The target is a bacterial phosphoserine phosphatase 1, possibly a single domain of it: MKKLFLIRHAKSSWKDNGLADFDRPLNKRGKRDAPFMGKILKEEGIKPDLIITSPAKRTCTTARVLARKLDYPKEKINSDETVYEASPGELIKLVNAIPSEHEVVMLIGHNPGLTQLSNLLTGKYLENIPTTGIVEINFNVNSWEEITVNTGKLKSFEYPKKYLA

The starting design is a 78-residue minibinder: SELQKRINDFDALEEVMAVDRKAADPKGKKEIGAFMADARARYEEVLKTKSAKKLEELIALLNREYFALYRKLYANRR

Structure prediction before any mutation:
Amino acid sequence: MKKLFLIRHAKSSWKDNGLADFDRPLNKRGKRDAPFMGKILKEEGIKPDLIITSPAKRTCTTARVLARKLDYPKEKINSDETVYEASPGELIKLVNAIPSEHEVVMLIGHNPGLTQLSNLLTGKYLENIPTTGIVEINFNVNSWEEITVNTGKLKSFEYPKKYLA
Amino acid sequence: SELQKRINDFDALEEVMAVDRKAADPKGKKEIGAFMADARARYEEVLKTKSAKKLEELIALLNREYFALYRKLYANRR
Repeated sequence: MKKLFLIRHAKSSWKDNGLADFDRPLNKRGKRDAPFMGKILKEEGIKPDLIITSPAKRTCTTARVLARKLDYPKEKINSDETVYEASPGELIKLVNAIPSEHEVVMLIGHNPGLTQLSNLLTGKYLENIPTTGIVEINFNVNSWEEITVNTGKLKSFEYPKKYLA
Repeated sequence: SELQKRINDFDALEEVMAVDRKAADPKGKKEIGAFMADARARYEEVLKTKSAKKLEELIALLNREYFALYRKLYANRR
């Protein structure tokens, strides 16, 4: 059994006109939503053994906030450039390369690739993974290399608006 | 538009099948390649209808058919 969490970064700011997209920080809503969703994960008893994030500031910040809530050492967070605005093909290649000793993996990334990948892996249609949205997918497989279209079962889909207004 | 979203969904499916094909052994490369060619032909026919609903239905069917093929290939890998 392998478990994958597909997590879209928390909401970012466009207010600083001098920053490249890569460097945009979380906005006020993102700073509220990320720790809240981290609490939800903690209450569910989720214990990732690998956290992978895109290196963009908004994804790294989201990953660090979630890691802190889950008592995951921030220095062990794996920043992977291939996740930055990755296509479904690029993402599945990364997932297939995860070492088999990992059983519970979180991937913090970007849309539209993240939503497209979730839909392909589970065969369940989501219109959109919102910012700080969390898709939990279970795979009845022994190795990450076995993961492809329709190999996953959608276990849960959580997002801030489900709990907050 | 809904039609464009379904076009993008087929493109995503095609990308993932291509990753699997590249990683497969020679038999798998041939069988996945044949599936991909058939899937594209069926997609192009349905695309002519300009129906997002028909594309959605085709993509769901292709996902199930591809999974069956993939399981067969994975089980027979030696």

The site combines helical residues of the target, including P88, G89, I92, L120, E145 and E146, with loop residues such as S87, Y125, E127 and V149. Below, positions up to 78 belong to the binder, and those from 87 upward to the target. All structures and binding effects described here are computed, and none is measured.

Helix 1 of the starting binder lays A12, L13, V16 and V19 against a largely nonpolar surface. Around these, K5 forms a salt bridge with E127, and E15 hydrogen bonds to S87 and the G89 backbone. Helix 3 covers the target from E145 to T151. Each design modifies the parent, the best binder so far.

Design 1 changes E to N at position 2 and R to S at position 77. Predicted affinity falls sharply. In the parent, E2 sits near the like-charged E127, while R77 on helix 3 only grazes E145. Removing a repulsion might be expected to help, but the variant cannot be placed reliably on the target, and the old contacts do not explain why. Neither change is kept.

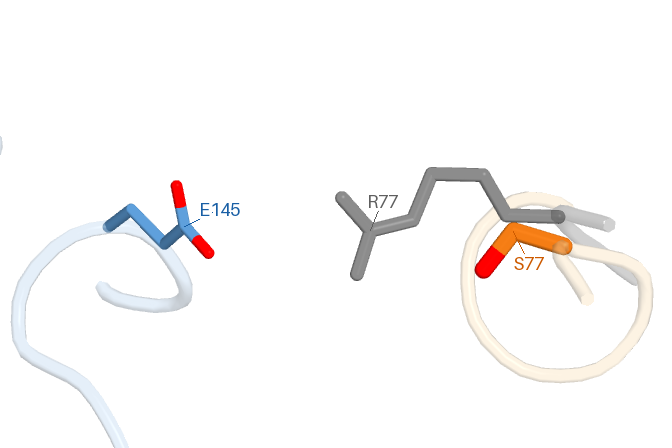
R to S at position 77 near E145, overlaid on the parent's pose, with the old side chain gray, the new one orange and the target blue. Each close-up shows one of several predicted models, with close polar atoms joined by dashes; the discussion ignores those that don't recur across predictions.

Design 2 combines V to S at position 16 with Y to K at position 74, and is far less likely to bind, by the model. V16 nestles against P88, I92 and V149, and Y74 leans on E146 and hydrogen bonds to it. No dependable binding arrangement emerges for the variant. A small polar serine probably covers the nonpolar patch poorly, though the lysine may share the blame.

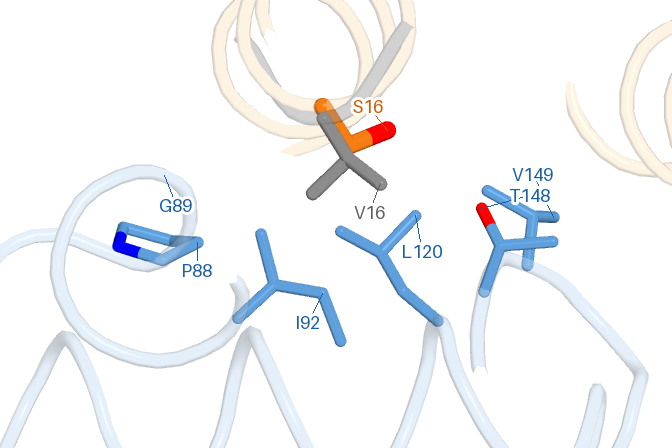
V to S at position 16, overlaid on the parent's pose, among P88, I92, L120 and V149.

In design 3, N to L at position 63 and F to A at position 67 are together computed to be unfavorable. On helix 3 of the parent, N63 rests on V149 and F67 on N150 and T151. Losing the ring may remove support that this binder needs, but the variant's placement is too uncertain to tell. The starting design remains the parent.

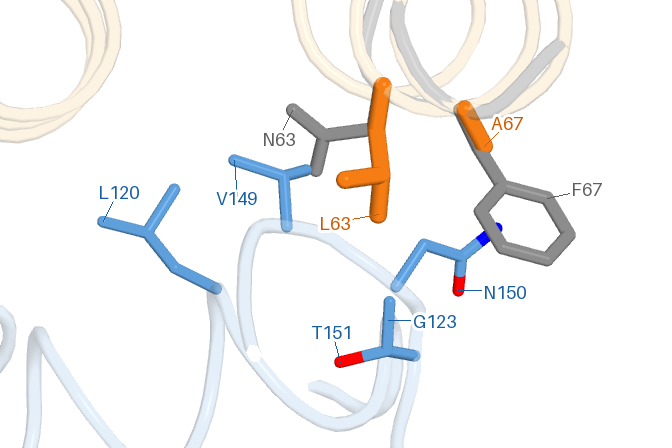
N to L at position 63 and F to A at position 67, overlaid on the parent's pose, near V149, N150 and T151.

Design 4 changes D to M at position 9 and Y to L at position 74. Predicted affinity rises sharply. Where D9 on helix 1 hardly reaches Y125, M9 lies against it. L74 gives up the tyrosine's hydrogen bond but fits against both E145 and E146. Elsewhere, R6 loses its packing on Y125, and A12 on Q116. Flexible, nonpolar methionine plausibly suits an aromatic neighbor better than a carboxylate does, and leucine may cover the carbon stems of the glutamates. Their contributions cannot be separated, and both pass into the new parent.

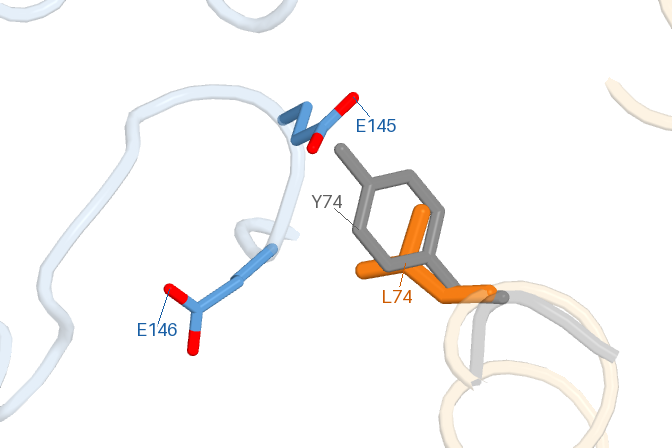
Y to L at position 74 beside E145 and E146, with the old binder overlaid on the new pose.

With R to N at position 64 and L to Y at position 74, design 5 has reduced predicted binding. N64 gains a hydrogen bond to N150, which R64 only brushes, and Y74 touches E145 and E146 much as leucine does. These contacts do not account for the decline, and they show that an extra hydrogen bond need not bring a net gain. The parent stays.

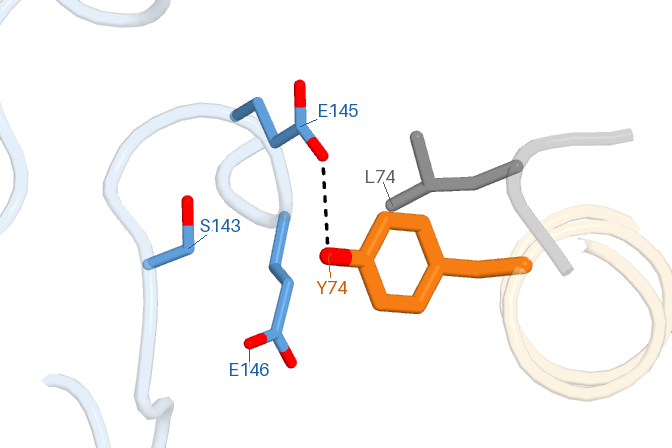
L to Y at position 74, with S143, E145 and E146.

Design 6 pairs V to K at position 19 with L to H at position 74, which is computed to be strongly unfavorable. The parent's V19 lies against G89 and K93, and its L74 against E145 and E146. The variant has no trustworthy pose. Lysine at 19 might repel the target's K93, and histidine might be too polar to stand in for leucine. Both changes are dropped.

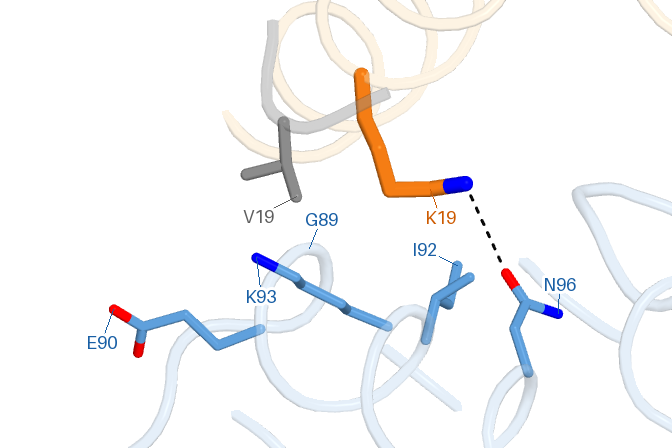
V to K at position 19, near G89, E90, I92 and K93.

Design 7 introduces M to L at position 9 and A to L at position 12. Predicted binding is greatly reduced. L9 meets N119 instead of Y125, and L12 presses on P88, Q116 and L120, where alanine makes little contact. Some packing appears elsewhere, but K5 loses its salt bridge to E127 and V16 leaves P88. Extra bulk at 12 may disturb the seating of helix 1, although branching at 9 could also matter. Neither leucine is retained.

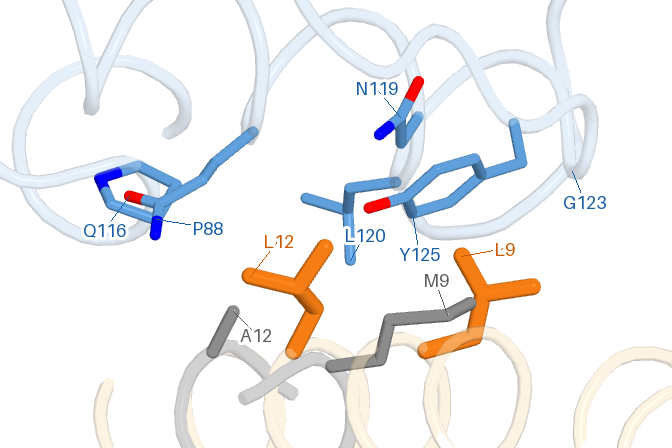
A to L at position 12 and M to L at position 9, with P88, Q116, N119, L120 and Y125.

For design 8, R to K at position 64 accompanies L to Y at position 74, and predicted affinity falls steeply. Lysine, like arginine, only skims N150. Y74 hydrogen bonds to E145 and lies against E146, without leucine's packing on E145. Tyrosine has now returned with two different partners and lost both times, which suggests that this spot prefers leucine. The parent is unchanged.

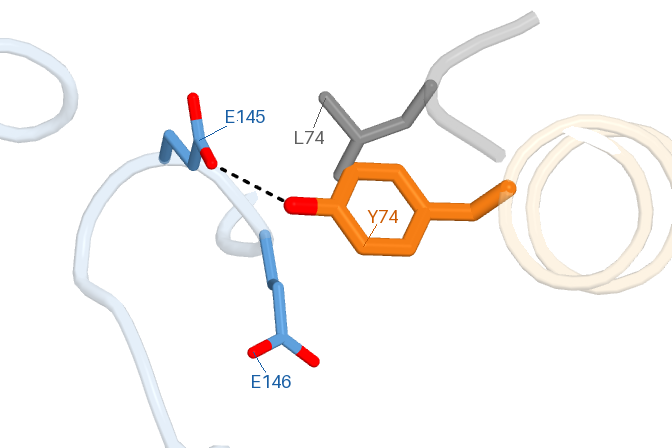
L to Y at position 74, next to E145 and E146.

Design 9 carries K to V at position 5 and A to F at position 12. By the model, it is much less likely to bind. Valine cannot reproduce the salt bridge from K5 to E127, and phenylalanine puts a large ring where A12 lightly touches P88 and L120. Crowding would agree with design 7, but with no reliable pose this remains a guess. The pair is discarded.

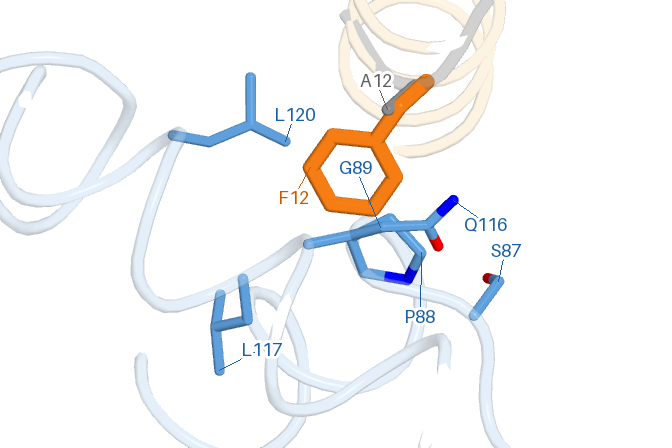
A to F at position 12, overlaid on the parent's pose, near P88, Q116 and L120.

Design 10 changes K to M at position 5 and E to S at position 15, and predicted binding is much reduced. M5 trades the E127 salt bridge for packing on G123 and Y125. S15 scarcely reaches S87 and G89, so the glutamate's hydrogen bonds disappear. The binder shifts: M9 moves from Y125 to L120, V149 and N150, while V16 leaves P88 and V19 leaves G89. The lost polar contacts may help hold helix 1 in register. Design 4 remains the parent.

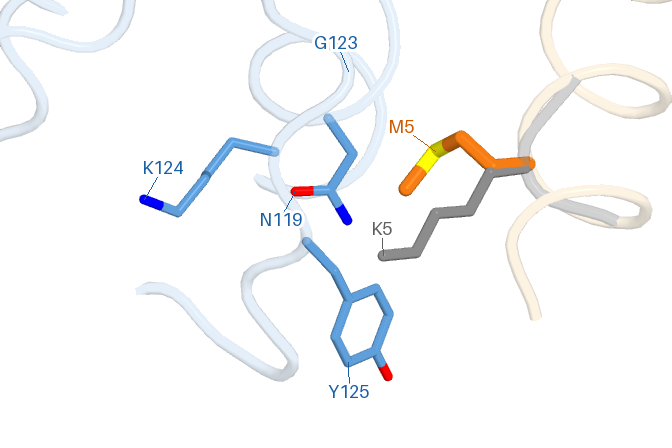
K to M at position 5 near G123 and Y125, with the old binder overlaid on the new pose.

In design 11, A to E at position 23 and R to Q at position 64 are together computed to be favorable. E23 on helix 1 extends along K93, which alanine hardly reaches, while Q64 stays at the fringe of N150. K5 also gains packing on Y125. A longer, acidic side chain plausibly suits the neighboring lysine, although no salt bridge between them is seen and the change at 64 may contribute. Both are carried forward in the new parent.

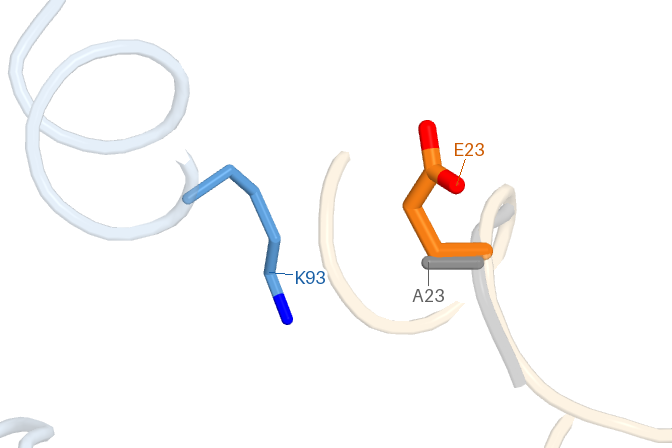
A to E at position 23, beside K93.

Design 12 makes K to F at position 5 and E to K at position 23. Predicted binding is essentially unchanged. F5 stays against Y125 without the E127 salt bridge, and K23 exchanges contact with K93 for hydrogen bonds to N96 and the E145 backbone. R6 gains Y125 as M9 moves to Q116 and N119, and some packing at S87 and G89 is lost. Gains and losses may cancel, so the salt bridge appears replaceable. The parent stays.

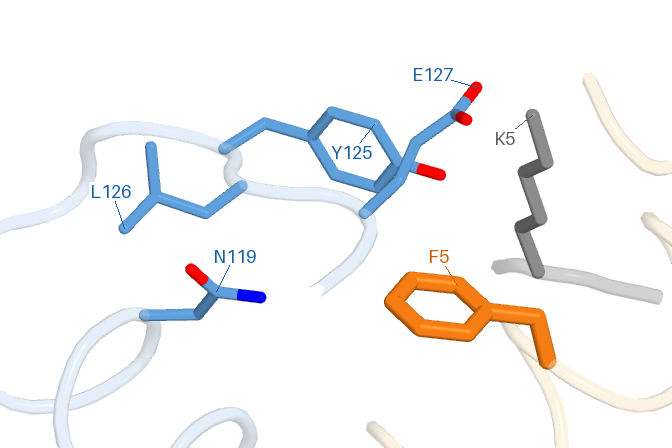
K to F at position 5, with N119, Y125 and E127.

With E to R at position 15 and Q to V at position 64, design 13 is far less likely to bind, by the model. R15 loses the hydrogen bonds to S87 and the G89 backbone, while position 64 remains marginal to N150. D20 gains contact with K93. Position 15 is the likelier cause, since a carboxylate can accept hydrogen bonds from a hydroxyl and a backbone amide, whereas arginine's side chain is a donor. Neither change is kept.

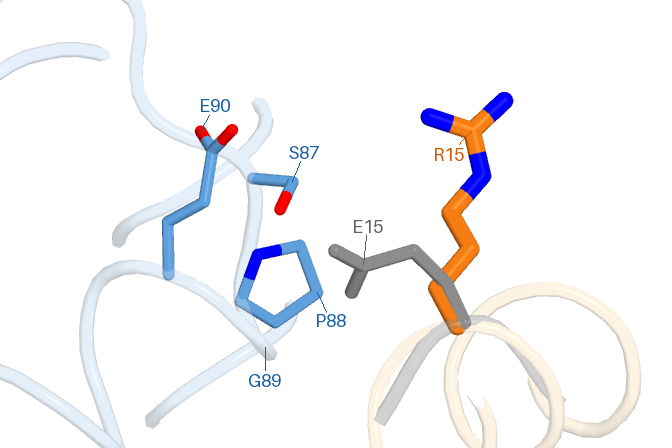
E to R at position 15, near S87, P88, G89 and E90.

Design 14 applies N to L at position 63 and F to A at position 67 to the current parent. Predicted affinity rises. L63 keeps V149 and adds N150, while A67 gives up T151 and only skirts the loop. M9 moves from Y125 onto N119 and L120. Leucine may suit the nonpolar V149, and removing the ring may let the helices settle differently. The same pair is unfavorable in design 3, so its effect seems to depend on the changes since acquired at 9, 23, 64 and 74. This design becomes the parent.

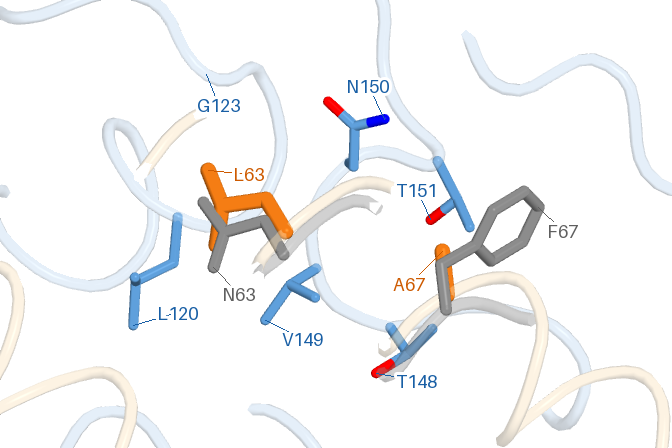
N to L at position 63 and F to A at position 67, with T148, V149, N150 and T151.

Design 15 joins I to V at position 7 with E to D at position 15, and predicted affinity holds about level. Neither residue at 7 has lasting contact with the target. D15 preserves the hydrogen bonds to S87 and the G89 backbone, and rests on P88 rather than S87. The carboxylate therefore seems to matter more than the exact side-chain length. The parent is retained.

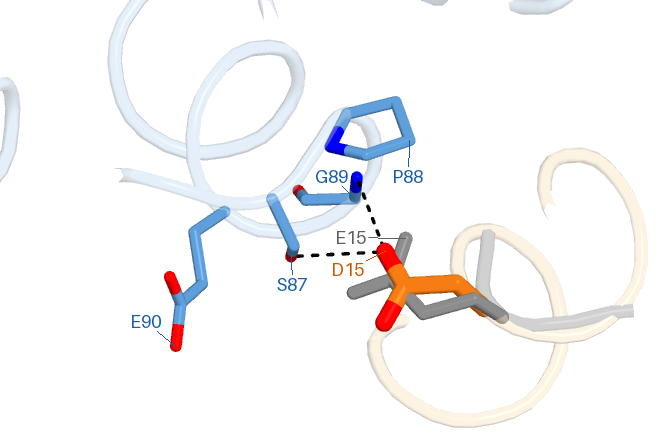
E to D at position 15, beside S87, P88 and G89.

In design 16, the changes are M to D at position 9 and E to G at position 15. Predicted binding is reduced. D9 abandons N119 and L120 for a glancing touch on Y125, G15 has no steady target contact, and K5 no longer lies against Y125. Both the lost nonpolar packing and the lost hydrogen bonds could contribute. The pair is dropped.

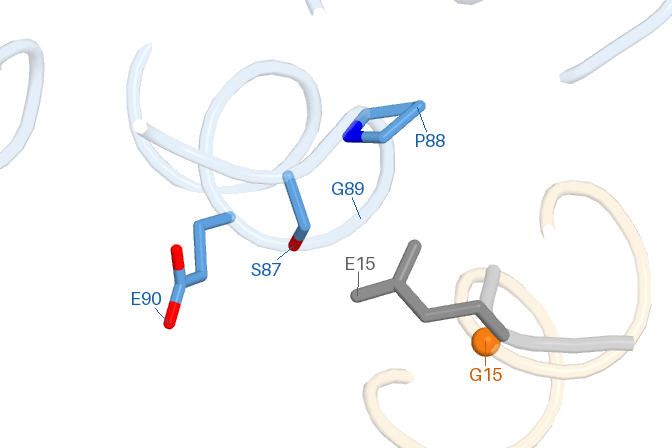
E to G at position 15, with S87, P88 and G89.

Design 17 combines M to D at position 9 with L to Y at position 74 and is computed to be strongly unfavorable. D9 again leaves N119 and L120 and only grazes Y125, while Y74 makes no sustained contact in place of leucine's packing on E145 and E146. Packing also loosens at K5, E15 and V16. This reverses design 4 and supports the value of M9 and L74 as a pair. The parent stands.

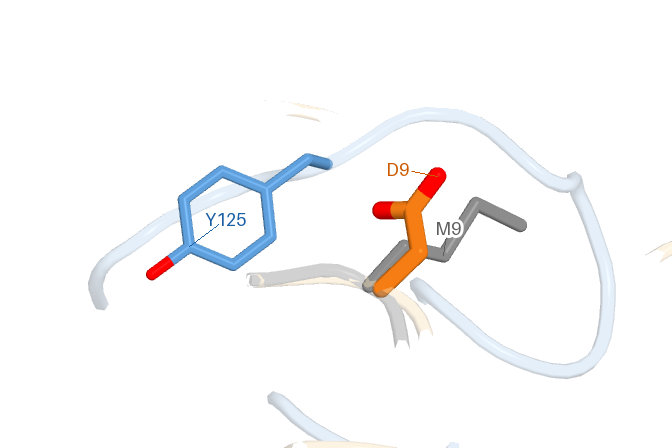
M to D at position 9 near Y125, with the old binder overlaid on the new pose.

The best binder overall is design 14: SELQKRINMFDALEEVMAVDRKEADPKGKKEIGAFMADARARYEEVLKTKSAKKLEELIALLLQEYAALYRKLLANRR

It carries D to M at position 9, A to E at position 23, N to L at position 63, R to Q at position 64, F to A at position 67 and Y to L at position 74. Its predicted binding is greatly improved over the start, and its interface is modelled with confidence.

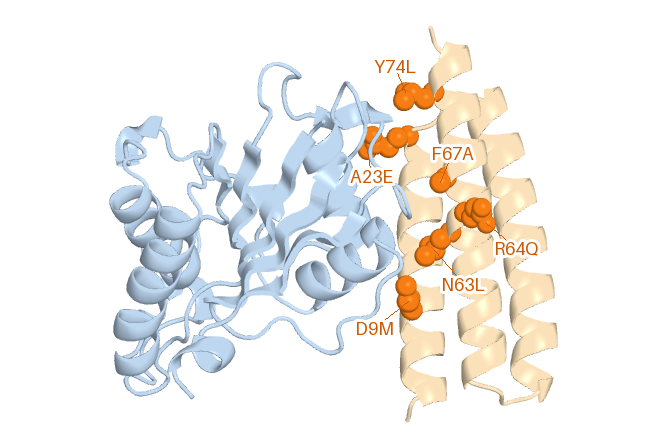
The whole final complex, with the target pale blue, the binder pale orange and side chains that differ from the start as orange spheres.

The predictions favor a nonpolar face on helix 1: M9 against N119 and L120, a small A12 by Q116 and L120, L13 on V149, and V16 and V19 over the stretch from P88 to K93. They favor a carboxylate at position 15, either E or D, to hydrogen bond with S87 and the G89 backbone. At the edges, D20 and E23 meet K93 and K5 pairs with E127, though F5 and K23 together do about as well. On helix 3, the favored arrangement has L63 and Y66 on V149, Y70 bonded to the E145 backbone, and leucine at 74 against E145 and E146. L63 with A67 helps only in the later background.

The predictions argue against bulky residues at 12, loss of the acid at 15, aspartate at 9, and tyrosine, histidine or lysine at 74. Serine at 16 and lysine at 19 also look risky, on thinner evidence. Because every change is tested alongside another, each single-position preference remains an inference.